The target was a PsbP C-terminal domain-containing protein from unclassified Elusimicrobiota.

Target sequence: MSGKMRWAGLIAAAGVIWACTPPKYVAYVSRQNDFKCSAPWGWSVMSEKEGTRYANTTFIGPFAPEFYLGAPSLSVRWHAYSYPHRLADGVLEMYSSADDYIRQMINNVYGPQAELLEPVHDIFVAKRKAKHFVVLAPAPAPEGRQWGTVLDAQSNKPVNLRQHAYVIVPMQQGFYVLVYPATREGFKLYEPHFNQLVNTFLPLLK

Starting minibinder sequence: MFDDEDFKDNPEIAKVYNKLKYLYENKNILSEKEKQDLVDYIVEEFIKLLKKEPKDKLVKKIFVKLMRFLER

The two are predicted to dock like this:
């Protein structure tokens, strides 16, 4: 401490310059206090209530042309066993288990052309058994699209080549879904940020 | 939920938000082609908004709703 004080003039100026260099990650506590994690520094945050005690949270990164919506994102979503989530249009989302959720996502969202780059397997998150997979699956894209697409070799048309990473953390009353919805071309760019989210994720409710 | 109290001051953002609201409210009655055409239009217009106003609260809200629609 004393040596630092002698250097205060120069170190303070250098410290001000270095203190303007942001950390890579920042501690985040959900708006409903149902979880905490490390979030990418400087990313935008959108949080919405889910039920009475949980939050659906999305971290939105800077513009990146490799991503289909123009930015990377990471999300933490809650799915209760006890009630359906009603969307504004009246559609109900409800799953009986984490395994039911995974099965329906692979079959109905990603479809028969889905390839599991990482098959569904167990990992540990906050000392809980969780499920992890990485899916690669095409989706159609408009012909003029230049962002977040690749050309399909046979049709010569742009394709949204989705490469999405999932971690599902079962809880007593439902499950959390941690998602990195990248593209094949963008996946490596922010995979470390997803890994940091997963490795620091801590549910605060039972 | 679509609440347009926050959209009254920016007509370009409001236009994209209203198209997304229409898609959400009518996805069960629109044909697959109509849904795809709307999604493609919304995504193209949304990226322009994201590049101009990446930190705008309403732009972030559109991002989340688009992601949820595309993922689910």
């Amino acid at each position: 401490m004393s040596g630092k004080m002698r250097w205060a003039g120069l170190i303070a100026a250098a410290g001000v310059i270095w203190a303007c260099t942001p950390p890579k990650y920042v501690a985040y506590v959900s708006r409903q206090n149902d979880f905490k994690c490390s979030a990418p520094w400087g990313w935008s945050v959108m949080s919405e209530k889910e039920g009475t005690r949980y939050a659906n949270t999305t971290f939105i990164g800077p513009f990146a042309p490799e991503f289909y919506l123009g930015a990377p994102s990471l999300s933490v979503r809650w799915h209760a066993y006890s009630y359906p989530h009603r969307l504004a249009d009246g559609v109900l989302e409800m799953y009986s288990s984490a395994d039911d959720y995974i099965r329906q996502m692979i079959n109905n969202v990603y479809g028969p052309q889905a390839e599991l780059l990482e098959p569904v397997h167990d990992i540990f998150v906050a000392k809980r058994k969780a499920k992890h997979f990485v899916v690669l699956a095409p989706a159609p894209a408009p012909e003029g699209r230049q962002w977040g697409t690749v050309l399909d070799a046979q049709s010569n048309k742009p394709v949204n080549l989705r490469q999405h990473a999932y971690v599902i953390v079962p809880m007593q009353q439902g499950f959390y879904v941690l998602v990195y919805p990248a593209t094949r071309e963008g996946f490596k760019l922010y995979e470390p940020h997803f890994n940091q989210l997963v490795n620091t994720f801590l549910p605060l409710l039972k | 939920m679509f609440d347009d109290e926050d959209f009254k001051d920016n007509p370009e953002i409001a236009k994209v938000y209203n198209k997304l609201k229409y898609l959400y409210e009518n996805k069960n009655i629109l044909s697959e082609k109509e849904k795809q055409d709307l999604v493609d239009y919304i995504v193209e217009e949304f990226i322009k908004l994201l590049k101009k106003e990446p930190k705008d609260k309403l732009v972030k809200k559109i991002f989340v709703k688009l992601m949820r629609f595309l993922e689910r």

No binding measurements entered this work, and every structure and effect described is a prediction.

The first step changed the binder from K to V at position 51, V to L at 64 and R to M at 68. K51 had rested against target F63, V64 lay on target M46 and T58, and R68 hydrogen-bonded to target H85. Carrying these mutations, the binder was predicted to be weaker than the starting design. V51 still met target F63, but L64 lost M46 and M68 only grazed target A88. Either loss could have contributed.

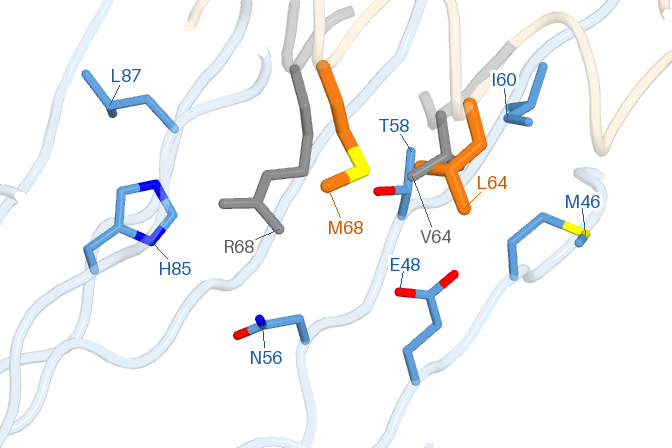
V to L at 64 and R to M at 68 near target M46, T58 and H85, with old side chains gray, new ones orange and target residues blue. Dashes in these pictures mark polar contacts in a single prediction; a bond that most other predictions lack is treated as absent in the text.

The second step introduced E to N at position 45, I to T at 47 and L to K at 50, all in the binder's third helix. E45 had no steady partner, while I47 touched target L69 and L50 touched target G70. The effect was a sharp fall in predicted affinity, and the complex could not be modelled reliably. A charged lysine may have been poorly suited to this nonpolar stretch of target loop.

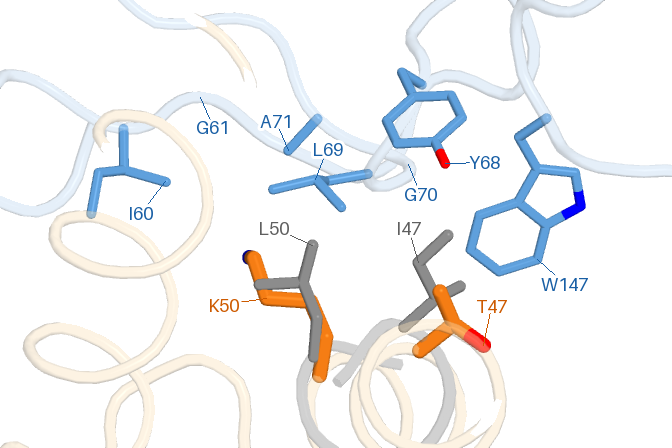
I to T at 47 and L to K at 50 beside target L69 and G70.

The third step again replaced I47 and L50, with I to S at position 47 and L to V at 50, and added D to E at 6 and M to Q at 67. D6 had no regular target contact, and M67, in the fourth helix, lay against target P181. Against the target, this variant was computed to perform better than the starting design, and it became the best design so far. S47 hydrogen-bonded to target R145 and touched W147, V50 brushed the loop, and Q67 hydrogen-bonded to target S73. The new polar pairings plausibly helped, although no mutation was isolated.

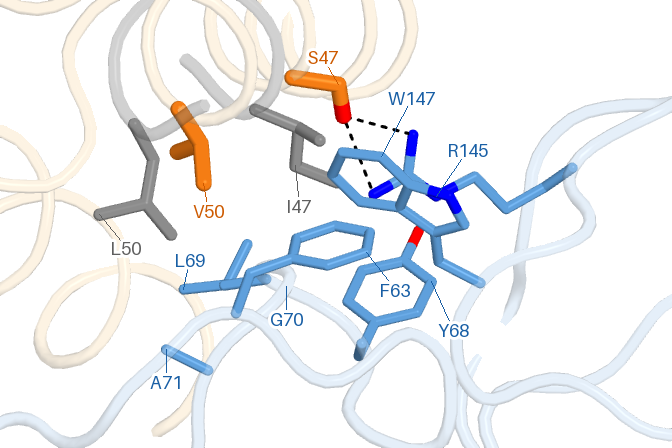
I to S at 47 and L to V at 50 among target F63, L69, G70, R145 and W147.

The fourth step made F to L at positions 46 and 63, V to T at 64 and L to V at 70. Binder F63 had nestled among target I60, L69, A71 and S73. F46 met target L69, V64 met M46 and T58, and L70 met Y68 and L69. With these mutations, the binder was expected to be far weaker than the best design so far. No dependable binding arrangement emerged, perhaps because too much hydrophobic surface was removed at once.

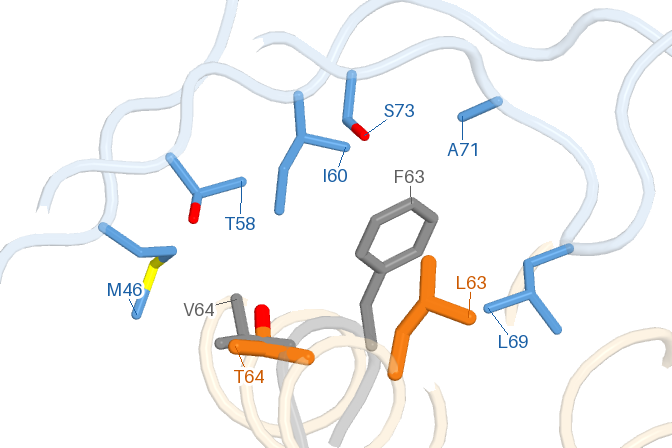
F to L at 63 and V to T at 64, laid onto the earlier design's pose, near target M46, T58, I60 and L69.

The fifth step combined E to L at position 44, F to W at 46, K to L at 61 and L to F at 70. E44 had formed a salt bridge with target R145, K61 lay on target M46, and F46 and L70 both met target L69. These changes lowered predicted affinity greatly. L44 moved to target P142, W46 and L61 kept their partners, and F70 left Y68 and L69 to skim V109. Larger rings may have fitted poorly around the target loop.

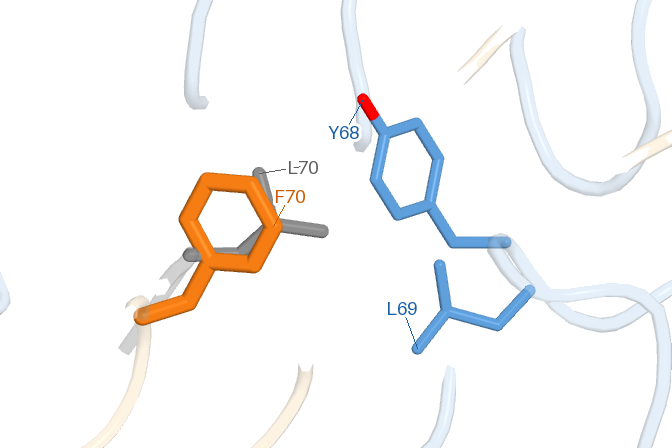
L to F at 70 with target Y68 and L69.

The sixth step made D to I at position 40, which touched target P142, and F to V at 46, which touched target L69. The variant was predicted to outperform the best design so far, and replaced it. I40 spread across target P140, A141 and P142, a nonpolar surface that probably suited isoleucine better than aspartate. V46 scarcely reached L69, but binder V43 regained that contact and S47 hydrogen-bonded to the L69 backbone, so either mutation could have helped.

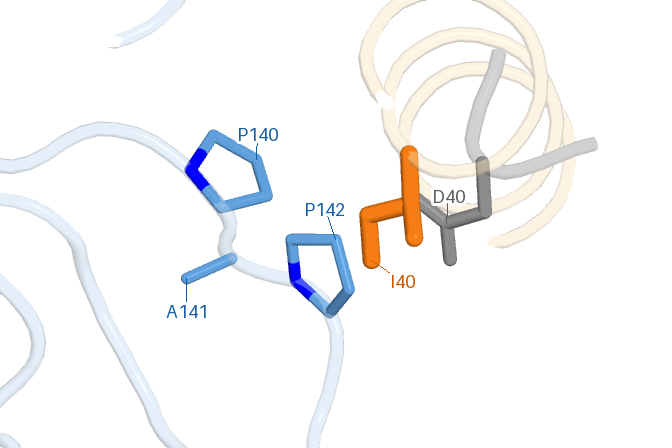
D to I at 40 alongside target P140, A141 and P142.

The seventh step introduced K to R at position 55, a loop residue lightly touching target G42 and S44, and L to F at 66, which lay on target L69. So altered, the binder was probably about as strong as the best design so far, which was retained. R55 hydrogen-bonded to S44 and the G42 backbone, and F66 stayed on L69. These gains may have been offset by lost contacts from binder V43, E44 and S47.

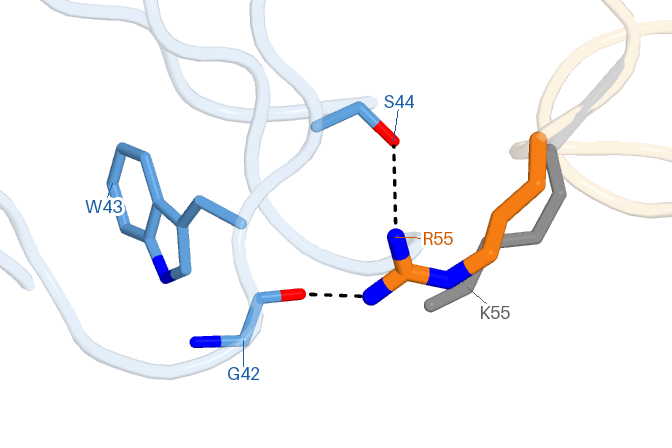
K to R at 55 next to target G42, W43 and S44.

The eighth step made M to E at position 1, I back to D at 40 and F to Q at 63. M1 had no steady partner, I40 covered target P140 to P142, and binder F63 occupied the site between target I60 and L69. Predicted affinity dropped steeply, and the binder shifted on the target. E1 approached the like-charged target E48, D40 moved to E143, and Q63 hydrogen-bonded to the L69 backbone but lost I60. Polar groups apparently could not replace the two hydrophobic anchors.

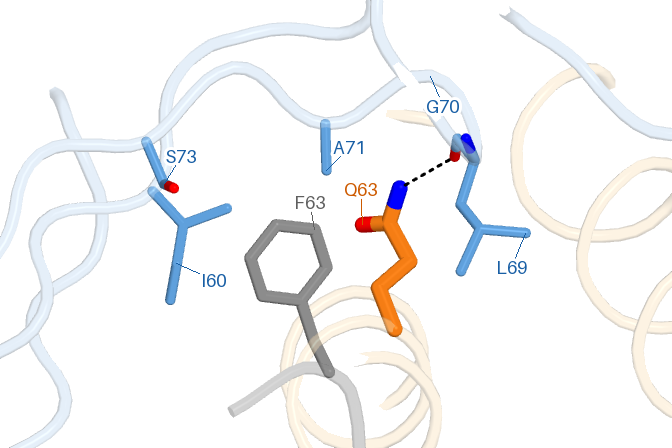
F to Q at 63 among target I60, L69, A71 and S73.

The ninth step changed F to H at position 2, which had no lasting contact, and L to A at 66, on target L69. In the predictions this variant performed on par with the best design so far, and it was not adopted. H2 hydrogen-bonded to target D89, and A66 still reached L69. Since both alanine and phenylalanine had been tolerated, size at 66 seemed to have some latitude.

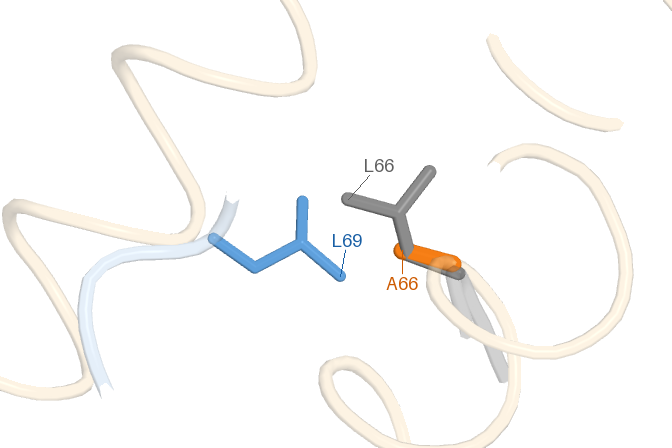
L to A at 66 facing target L69.

The tenth step made V to I at position 39, Y to W at 41 and K to L at 60. V39 grazed target Y68, Y41 had no steady contact, and K60 lay across target S44, M46 and I60. Carrying these mutations, the binder was predicted to be stronger, and it became the best design so far. I39 also brushed target P140, W41 found no partner, and L60 kept the lysine's neighbours. Leucine may have covered this largely nonpolar surface without the cost of burying a charge, though it was not tested alone.

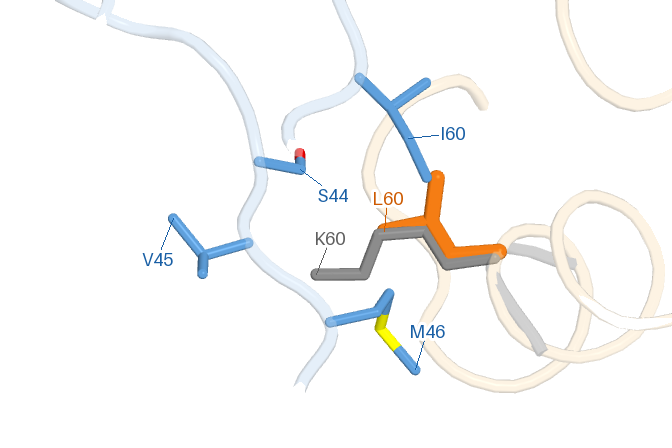
K to L at 60 over target S44, V45, M46 and I60.

The eleventh step introduced E to Q at position 44, F to D at 63 and Q to H at 67. E44 touched target P142, binder F63 sat between target I60 and L69, and Q67 hydrogen-bonded to target S73. The result was a large loss of predicted affinity, with no trustworthy model of the complex. Placing a carboxylate in the hydrophobic site at 63 was the likeliest cause.

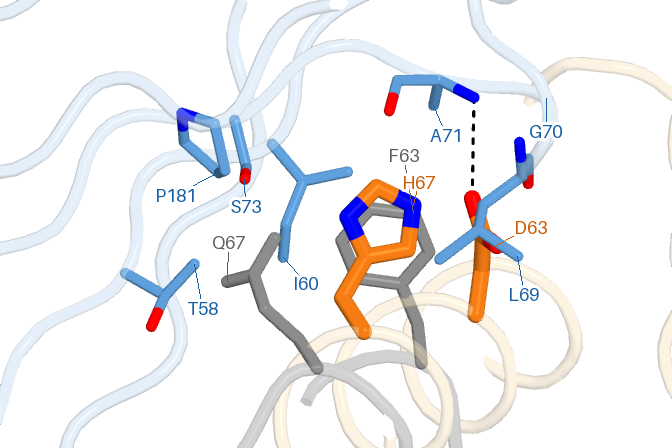
F to D at 63 and Q to H at 67 near target I60, L69, S73 and P181.

The twelfth step combined K to R at position 27, I to Q at 40, K to R at 57 and V to A at 64. K27 paired with target D89, I40 covered P140 to P142, K57 skimmed V45 and M46, and V64 met M46 and T58. This variant was computed to perform worse than the best design so far. R27 kept the salt bridge and R57 lost contact. Q40 hydrogen-bonded to the A141 backbone but left P140, while A64 left T58, suggesting that reduced nonpolar coverage was responsible.

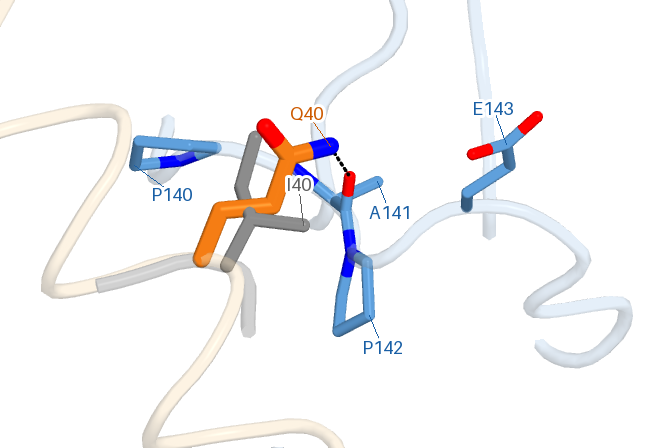
I to Q at 40 beside target P140, A141, P142 and E143.

The thirteenth step made F to Y at position 2, which only grazed target A88, and F to L at 63, whose ring met target I60, L69, A71 and S73. With this pair, the binder was probably far weaker than the best design so far. Y2 held no steady contact, while L63 lost A71 and S73, and binder I40 slipped off P140 and A141. As position 2 was peripheral, hydrophobicity alone seemed insufficient at 63.

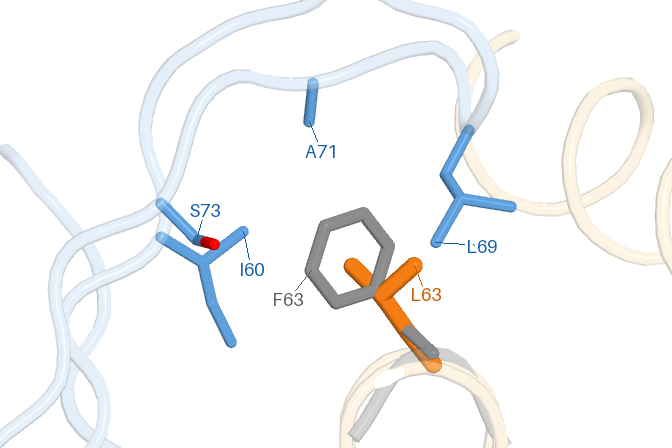
F to L at 63 with target I60, L69, A71 and S73.

The fourteenth step introduced I to E at position 39, K to A at 57, L to M at 66 and E to K at 71. I39 and K57 made only light contacts, L66 lay on target L69, and E71 formed a salt bridge with target R77 while touching H164 and P181. These mutations lowered predicted affinity. E39 met target P140, A57 grazed M46, and M66 stayed on L69. K71 turned toward target M105 and V109, and losing its pairing with R77 was a plausible cause.

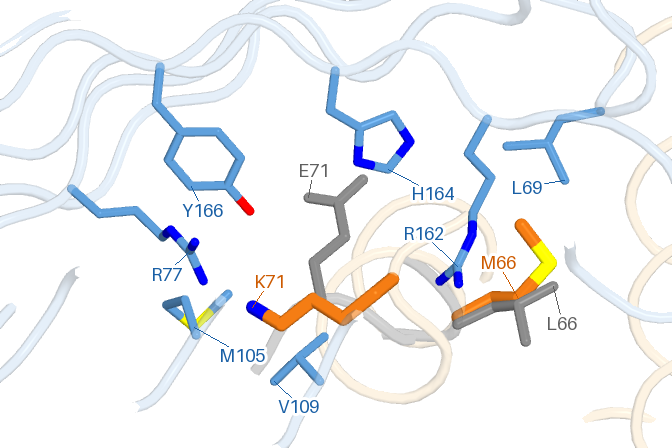
E to K at 71 and L to M at 66 near target L69, R77, M105, V109 and H164.

The fifteenth step made Y to W at position 24, V to I at 43, K to L at 61 and L to W at 66. Y24 touched target A88 and D89, V43 touched Y68 and L69, K61 touched M46, and L66 touched L69. The variant was predicted to perform far worse than the best design so far. W24 lost D89 and I43 lost L69, while L61 and W66 kept their partners. Crowding around L69 was possible, but the contacts did not explain so large a fall.

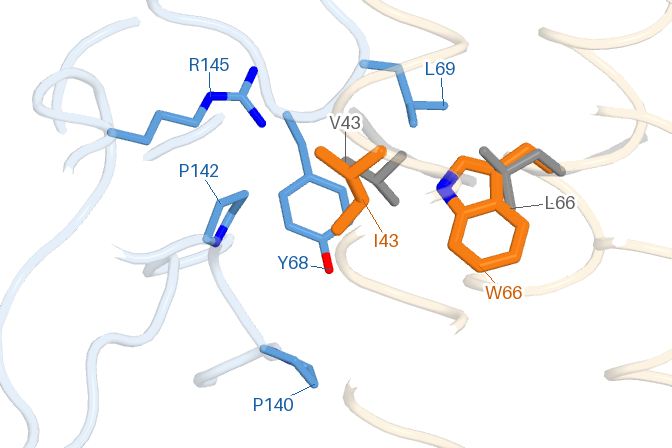
V to I at 43 and L to W at 66 around target Y68 and L69.

The sixteenth step changed E to L at position 44, on target P142, K to M at 61, on target M46, and R to Q at 68. R68 had hydrogen-bonded to target H85 while lying against the like-charged R77. Thus mutated, the binder was expected to be about as strong as the best design so far, which stayed in place. L44 and M61 preserved their contacts, and Q68 had none. Relief of repulsion may have balanced the lost hydrogen bond.

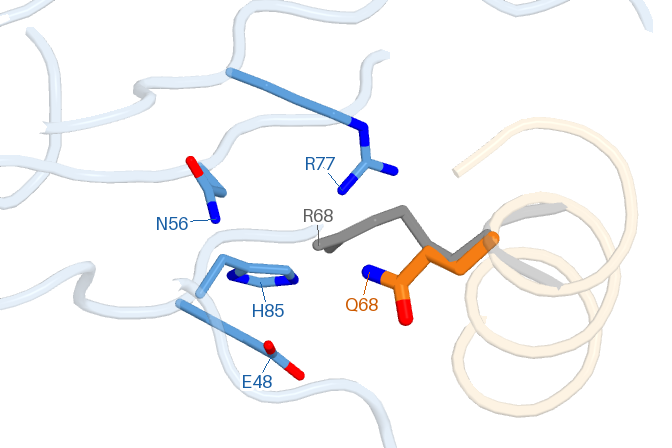
R to Q at 68 near target R77 and H85.

The seventeenth step made Y to I at position 24, against target A88 and D89, and Q to R at 36, against target P140. Predicted affinity was essentially unchanged, and the mutations were not kept. I24 held both contacts. R36 gained a hydrogen bond to the target P158 backbone but approached K157, whose positive charge may have cancelled the benefit.

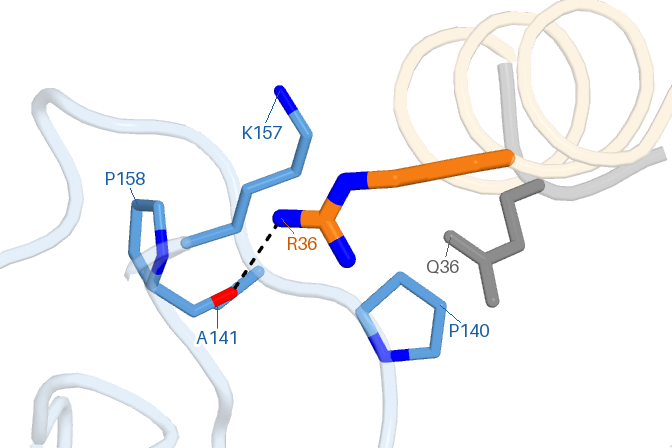
Q to R at 36 among target P140, K157 and P158.

The best design overall came from the tenth step and carried the mutations of the third, sixth and tenth. It was predicted to bind far better than the starting design, with a confidently modelled interface.

Final sequence: MFDDEEFKDNPEIAKVYNKLKYLYENKNILSEKEKQDLIIWIVEEVSKLVKKEPKDKLVLKIFVKLQRFLER

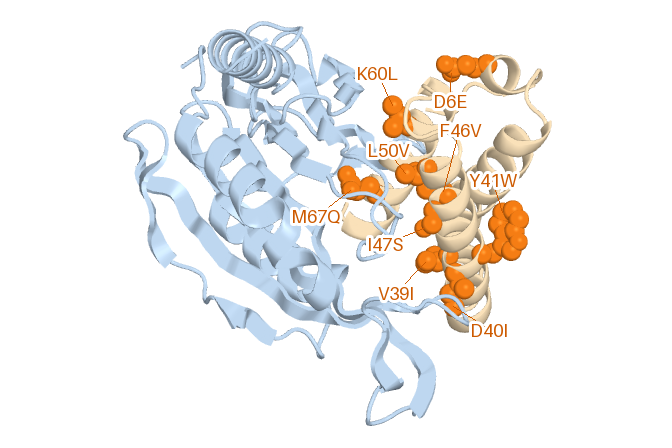
The whole final complex, with the target pale blue, the binder pale orange and side chains that differ from the start as orange spheres.

The predictions favored an interface carried by the binder's third and fourth helices around target L69. Phenylalanine at binder position 63 had the strongest support, since every variant with leucine, glutamine or aspartate there fared far worse. Around it, they favored leucine at 60 and valine at 64 over target M46, valine at 43 and leucine at 70 beside target Y68, and isoleucine at 40 on target P140 to P142. Polar side chains were favored where the target offered a partner, with binder S47 meeting R145, Q67 meeting S73, E71 meeting R77 and K27 meeting D89. Binder positions 24, 36, 44, 55 and 68 appeared more permissive. Although mutations were always tested in groups, the predictions argued against polar residues at 40 and 63, lysine at 50 or 71, and added bulk at 43, 46 and 70.